A lone tryptophan sits midway along the binding site of this target, a WXG100 family type VII secretion target from an unclassified Micromonospora. On either side of it runs a long helical surface, rich in leucine and interrupted by polar side chains.

Target sequence: MAITDITPDDVEAAADNHDAAEQDLDKQRTGLDQTVNDLYAANSGVLMETLNKVQDEWSTDMIGILKLLDDCEQYLRDCKTELERLNQEQGESLS

The starting design, an 86-residue minibinder: MNKKFKLPIIKRLEAIEEPVLKQQRAMDKKIEYLEEEFEYGDPDDDDDDYDNFDIVLPVFKVIQKTLEGVLSFLRRQRKDIEKLLE

Every structure and binding outcome here is a prediction, with no experimental measurement behind it.

The binder lays two helices along the target. Helix 1 runs from target L83 and Y75 toward target L47, and helix 2 returns past target W58 and H18 to target I6. Each candidate is built on the working design, meaning the best so far, and is compared with it.

Carrying Q77D, the complex is predicted to be about as stable as with the starting design. Binder Q77, on helix 2, rests against target H18 and hydrogen bonds to it and to the backbone of target A14. The shorter aspartate keeps only the bond to H18. The lost contacts have no evident cost, and the substitution is not retained.

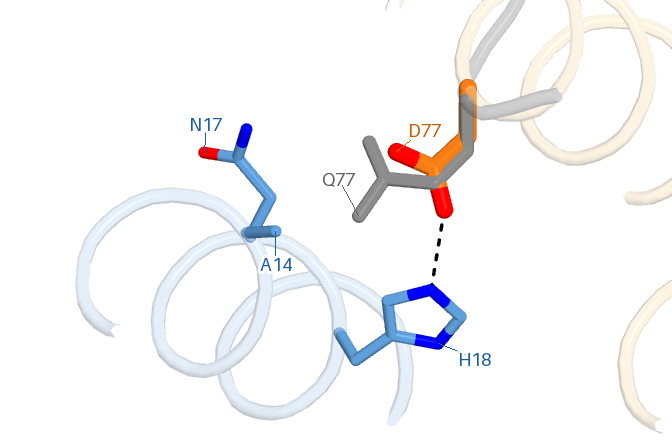
Q77D beside target A14, N17 and H18, with the old side chain in gray, the new one in orange and target residues in blue. Only one of the repeated predictions is pictured each time, with dashes for its possible hydrogen bonds; the description keeps to bonds found in a majority of the models.

After N52L, F53Y and L74M, all on helix 2, the predicted affinity is far lower. In the working design, binder N52 hydrogen bonds to the backbone of target S44 and lies against target L47 and M48, while binder F53 and L74 only graze the target. The candidate cannot be placed reliably and is dropped. Leucine cannot make the asparagine's side-chain bond, which is a possible cause but not an isolated one.

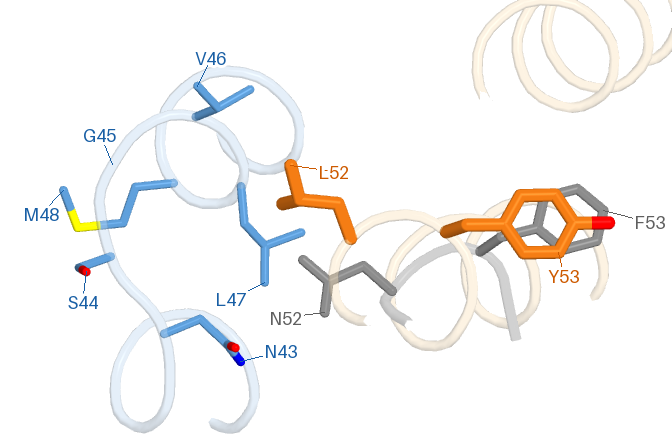
N52L and F53Y near the target stretch from N43 to M48.

According to the prediction, A15W with L74W makes the binder much worse at holding the target. Binder A15 and L74 lightly touch target L68 and L69, respectively. No dependable pose emerges with the tryptophans, so their contacts are unknown. A light contact need not mean spare room, and one or both rings may be too bulky. Neither is kept.

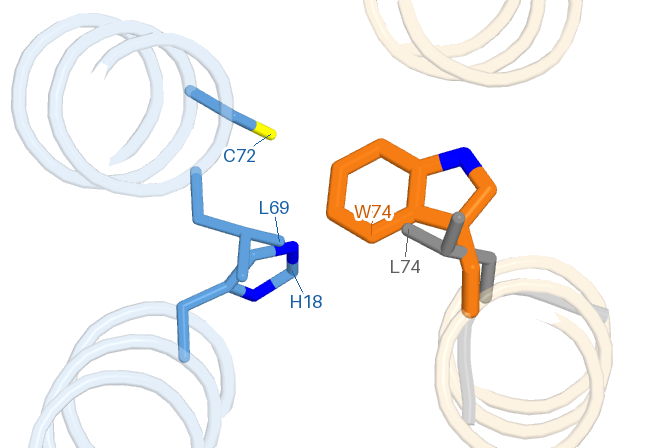
L74W with target H18, L69 and C72.

With F5I in place, binding is expected to decrease. Near the start of helix 1, binder F5 spreads its ring across target C79, E82 and L83, whereas isoleucine reaches only C79. Both side chains are hydrophobic, so the loss probably reflects the reach and flat shape of the ring. The working design keeps its phenylalanine.

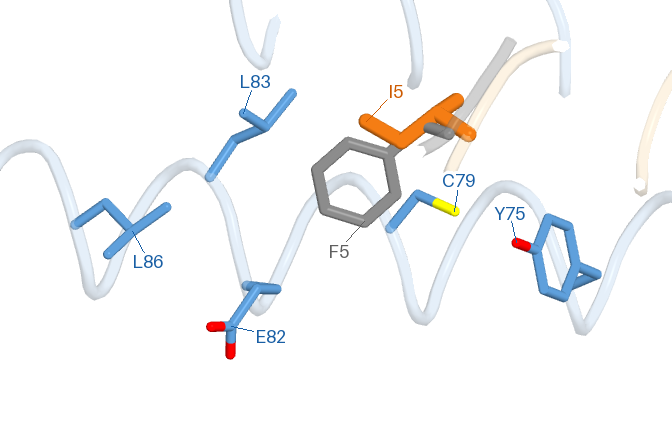
F5I facing target C79, E82 and L83.

The combination of F5Y, R12P and L34V is computed to be unfavorable. The tyrosine leaves the phenylalanine's partners for target L86, the proline still meets target C72 and Y75, and the valine sits more firmly against target L47. Binder L13 and M27 gain contacts, but binder I9 loses target Y75 and binder D49 loses its packing with target L47. A proline inside helix 1 may distort it, though its share of the loss is unknown. The set is discarded.

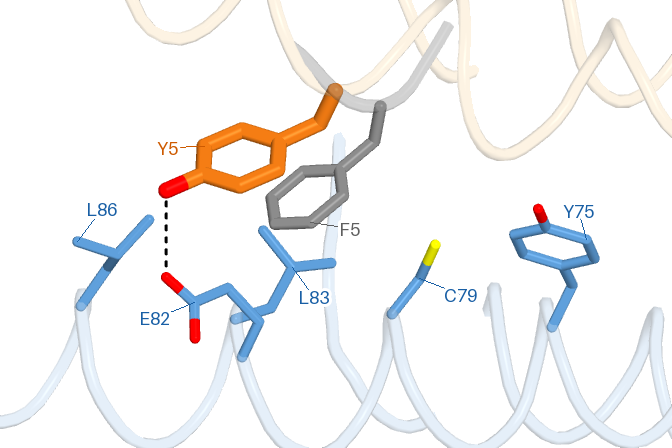
F5Y among target Y75, C79, E82, L83 and L86.

In the model, I63N appears to boost binding greatly. Binder I63, in the middle of helix 2, lies against target L32 and W58. Asparagine gives up L32 but stays against the tryptophan, adding a hydrogen bond to target Q55 and a backbone hydrogen bond to target W58. Binder Q23 also engages W58, and binder I55 picks up target M48. A compact amide seems to suit this spot because it can satisfy a polar neighbor while still covering the ring. This candidate becomes the working design.

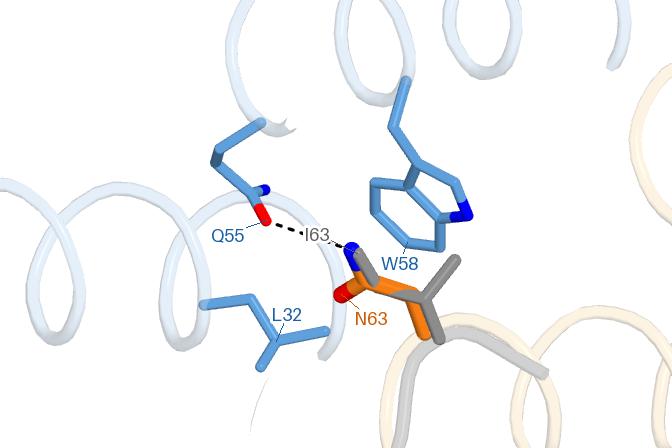
I63N with target L32, Q55 and W58.

Carrying N2P and L84I, the modelled complex appears more stable than the working design. Proline at binder position 2 keeps the contact with target I6 but loses the hydrogen bond to its backbone. Isoleucine at binder position 84 keeps target D10 and releases I6, and binder N63 loses its backbone bond to target W58. These contacts do not explain the gain, although proline is often comfortable at the start of a helix. Both substitutions go forward.

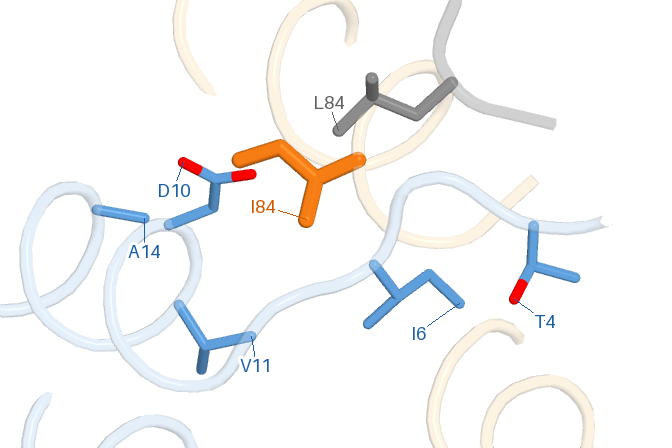
L84I near target I6, D10 and V11.

After V59I, the computed affinity is about the same. Either side chain at this helix 2 position rests on target L51. The extra carbon seems to fit without finding a new partner, so valine stays.

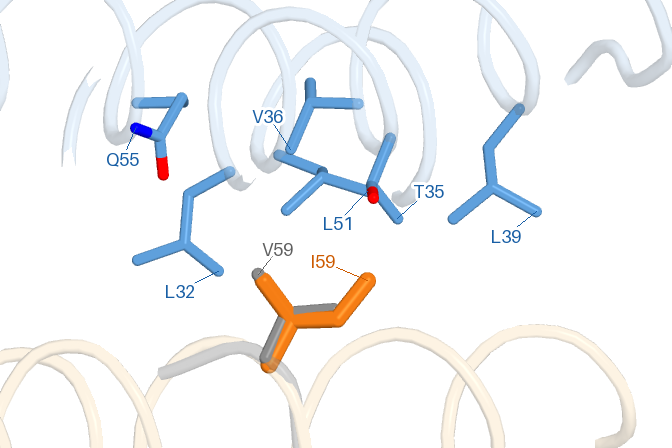
V59I surrounded by target L32, L39, L51 and Q55.

The prediction has F5W with F73V leaving the binder far worse at holding the target. Tryptophan keeps target C79 but trades target E82 and L83 for D78. Binder F73 spans target N17, H18 and A21, while the smaller valine meets target A21 and L25. Some packing is gained elsewhere, but binder I9 and L67 lose contacts and binder Q77 loses its bond to target A14. Uncovering the histidine region may be costly, though the tryptophan could also contribute. Both are set aside.

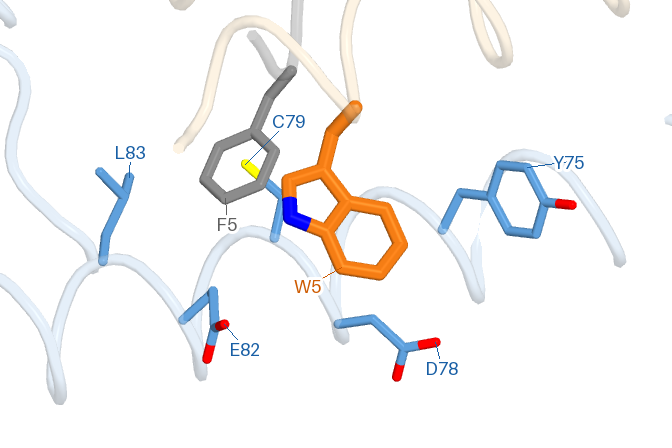
F5W beside target D78, C79, E82 and L83.

Once F5Y and F53H are introduced, binding is expected to fall below that of the working design. The tyrosine keeps target C79 and E82 and exchanges target L83 for Y75. The histidine, like the phenylalanine it replaces, only brushes target L47. Binder I81 gains target L76, while binder L67 loses target M62. These modest shifts give no clear cause, and the pair is not adopted.

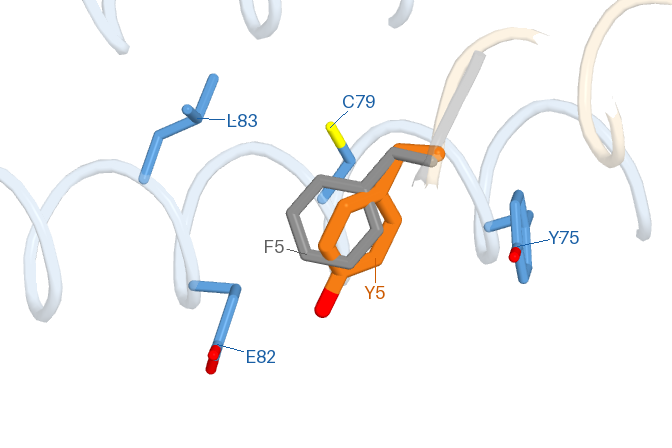
F5Y against target Y75, C79, E82 and L83.

L34M has essentially no predicted effect on binding. Binder L34, late in helix 1, skims target L47, and the flexible methionine settles more fully against it. The closer contact brings no evident benefit, so the working design is unchanged.

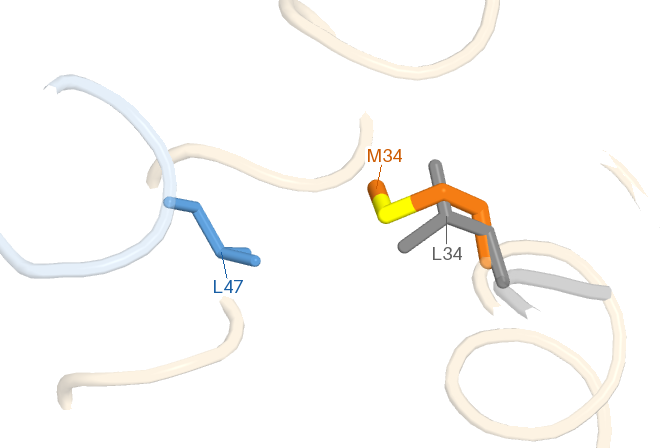
L34M next to target L47.

As modelled, K30F, I55Y and V59D together appear to compromise binding severely. The phenylalanine adds target L51 to the lysine's contact with target V54. The tyrosine, however, abandons target L39 and M48 and scarcely reaches target T35, while the aspartate leaves L51 to hydrogen bond with T35. The whole binder shifts, and its N52 loses the bond to target S44. Putting a charge against a leucine-rich surface plausibly drives the movement, perhaps helped by the added bulk. None is retained.

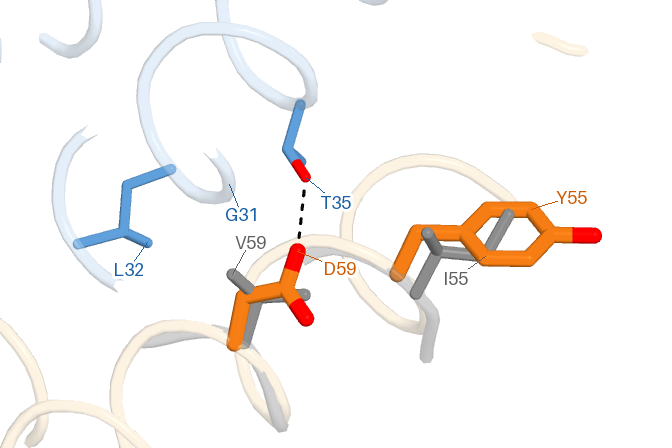
V59D and I55Y near target G31, L32 and T35, with the old binder laid onto the new pose.

Carrying F5D and I55F, the complex is predicted to be less stable. Aspartate holds no lasting contact where the ring covered target C79, E82 and L83, and the glutamate there may repel it. Phenylalanine at binder position 55 keeps target L39 and swaps target M48 for N43. The result agrees with the earlier cost of removing the ring at binder position 5, without isolating it. The pair is dropped.

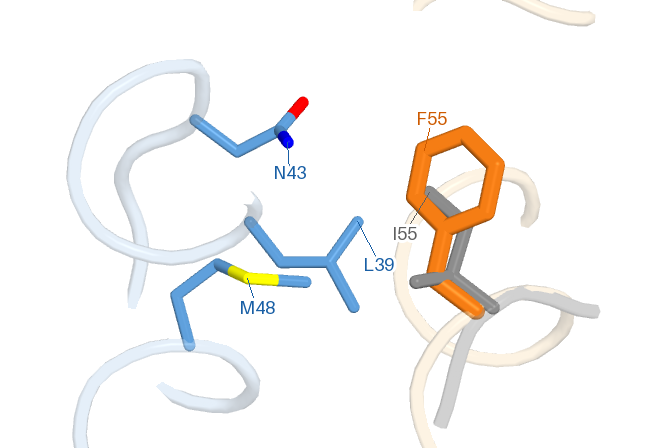
I55F with target L39, N43 and M48.

After F5Y, P8K and A26I, the predicted affinity is higher. The tyrosine lies on target Y75, D78 and C79, leaving target E82 and L83. Lysine meets target Y75 as the proline did, and binder position 26 has no persistent contact before or after. Binder I9 gains target C72, and binder R12 gains target L68 and a hydrogen bond to target Y75, while binder V20, Q23 and K30 lose contacts.

Removing a proline may let helix 1 seat more regularly around target Y75. Since F5Y also appears in two losing candidates, the tyrosine cannot simply take the credit. All three substitutions enter the working design.

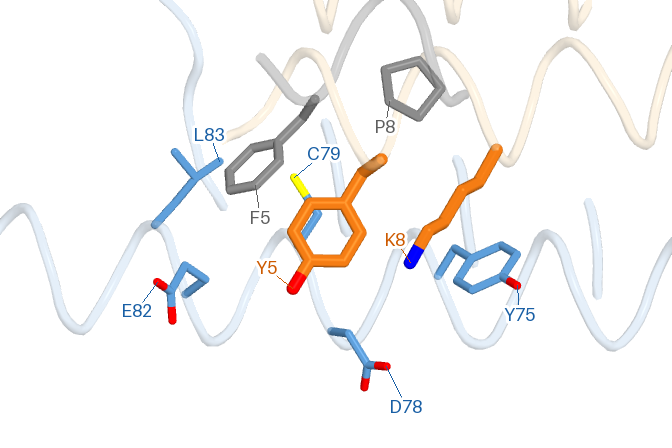
F5Y and P8K around target Y75, D78 and C79.

According to the prediction, V20Q, K30Q and L34Q make the binder much worse at holding the target. Locally, little changes: binder position 20 still grazes target I65, position 34 still rests on target L47, and position 30 sits more firmly on target V54. Binder K22 gains a salt bridge to target E57, but binder R12, L67 and Q77 lose contacts. The size of the loss is not well explained, though polar replacements for valine and leucine might loosen the binder's own packing. The glutamines are rejected.

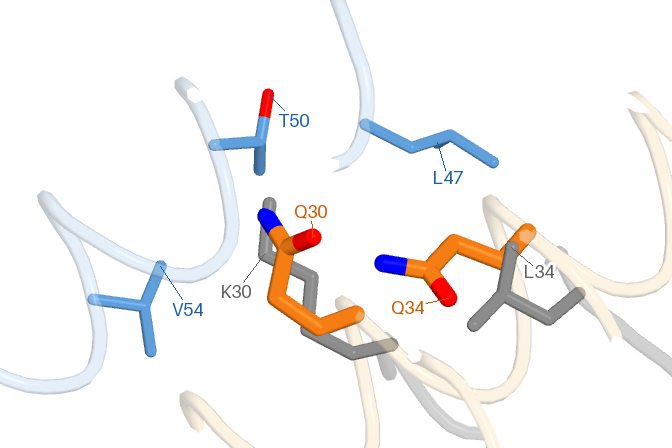
K30Q and L34Q facing target L47, T50 and V54.

With K22R, N63Q and E86P, binding is expected to decrease. Binder K22 forms a salt bridge with target D61 that arginine fails to maintain. Glutamine preserves the asparagine's bond to target Q55 and its contact with target W58, and the binder's last residue has no stable partner either way. Binder V20 and K30 regain packing, while binder Y5, I9 and R12 each lose some. The missing salt bridge is a plausible cause, but the longer amide is not cleared. None goes forward.

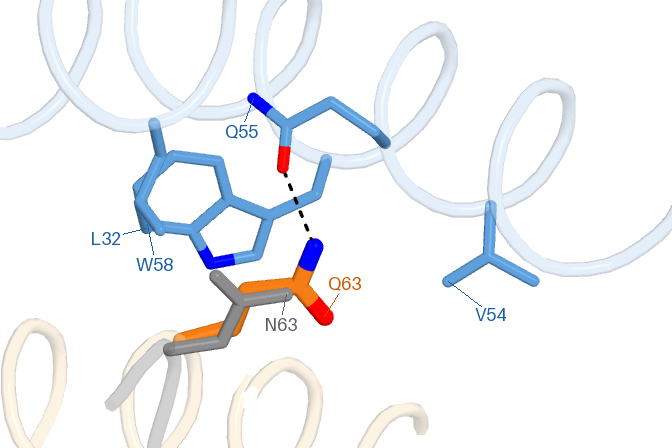
N63Q beside target V54, Q55 and W58.

The pairing of I16W and M27W is computed to be strongly unfavorable. Binder I16 nests among target I65, L68 and L69, while binder M27 only skirts target V54 and W58. The candidate has no trustworthy pose and is discarded. Tryptophan may overfill the hydrophobic patch that isoleucine already fits, although either substitution could be responsible.

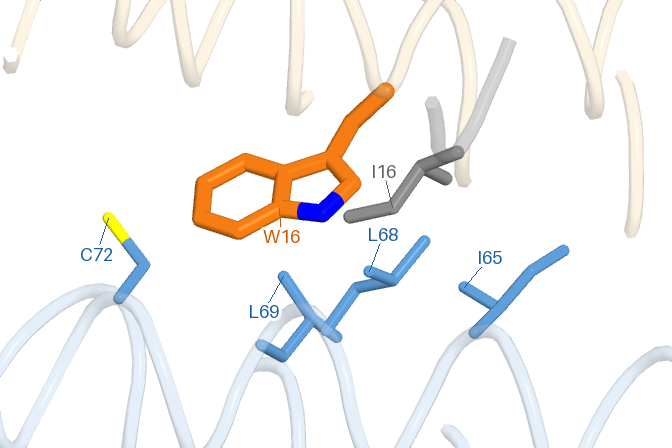
I16W among target I65, L68, L69 and C72.

In the model, I9F with D49S appears to weaken binding. Phenylalanine keeps the isoleucine's contacts with target C72, Y75 and L76 and adds target H18, but nearby binder R12 loses target L68 and its bond to Y75. Binder D49 hydrogen bonds to the backbone of target V46 and L47, which serine hardly reaches. Aspartate suits the exposed backbone at the start of a helix, so losing that cap may matter, as may crowding by the new ring. Neither is kept.

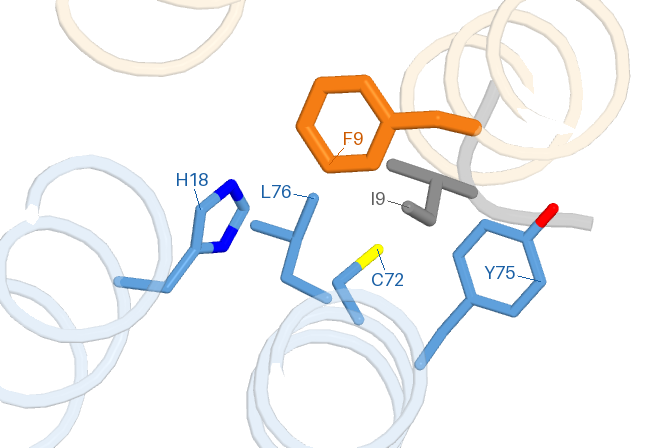
I9F with target H18, C72, Y75 and L76.

The best design overall carries N2P, F5Y, P8K, A26I, I63N and L84I, and is predicted to bind far better than the start.

Its sequence: MPKKYKLKIIKRLEAIEEPVLKQQRIMDKKIEYLEEEFEYGDPDDDDDDYDNFDIVLPVFKVNQKTLEGVLSFLRRQRKDIEKILE

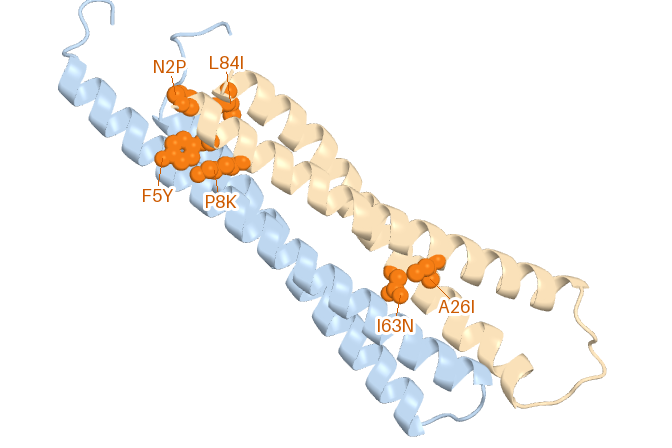
The final complex, with the target in pale blue, the binder in pale orange and side chains that differ from the start as orange spheres.

For this target, the predictions favor a long hydrophobic face with well-placed polar partners. The clearest preference is asparagine at binder position 63, lying against target W58 and bonding to target Q55. Binder I9, I16, I55, V56 and V59 supply moderately sized aliphatic packing, with rings at binder positions 5, 60 and 73. At position 5, phenylalanine does better than isoleucine, while tyrosine features in a gain only alongside P8K and A26I. The favored model also pairs binder R12 with target Y75, binder K22 with target D61, and binder D49 and N52 with the target backbone between S44 and L47, although none of these is tested alone.

Q77D, V59I and L34M are tolerated without predicted gain. The predictions disfavor candidates that crowd tryptophans into the interface, put aspartate at binder position 5 or 59, shrink binder F73, add proline within helix 1 or make its hydrophobic positions polar. Those warnings come from combined substitutions, so they apply most securely to the combinations tried.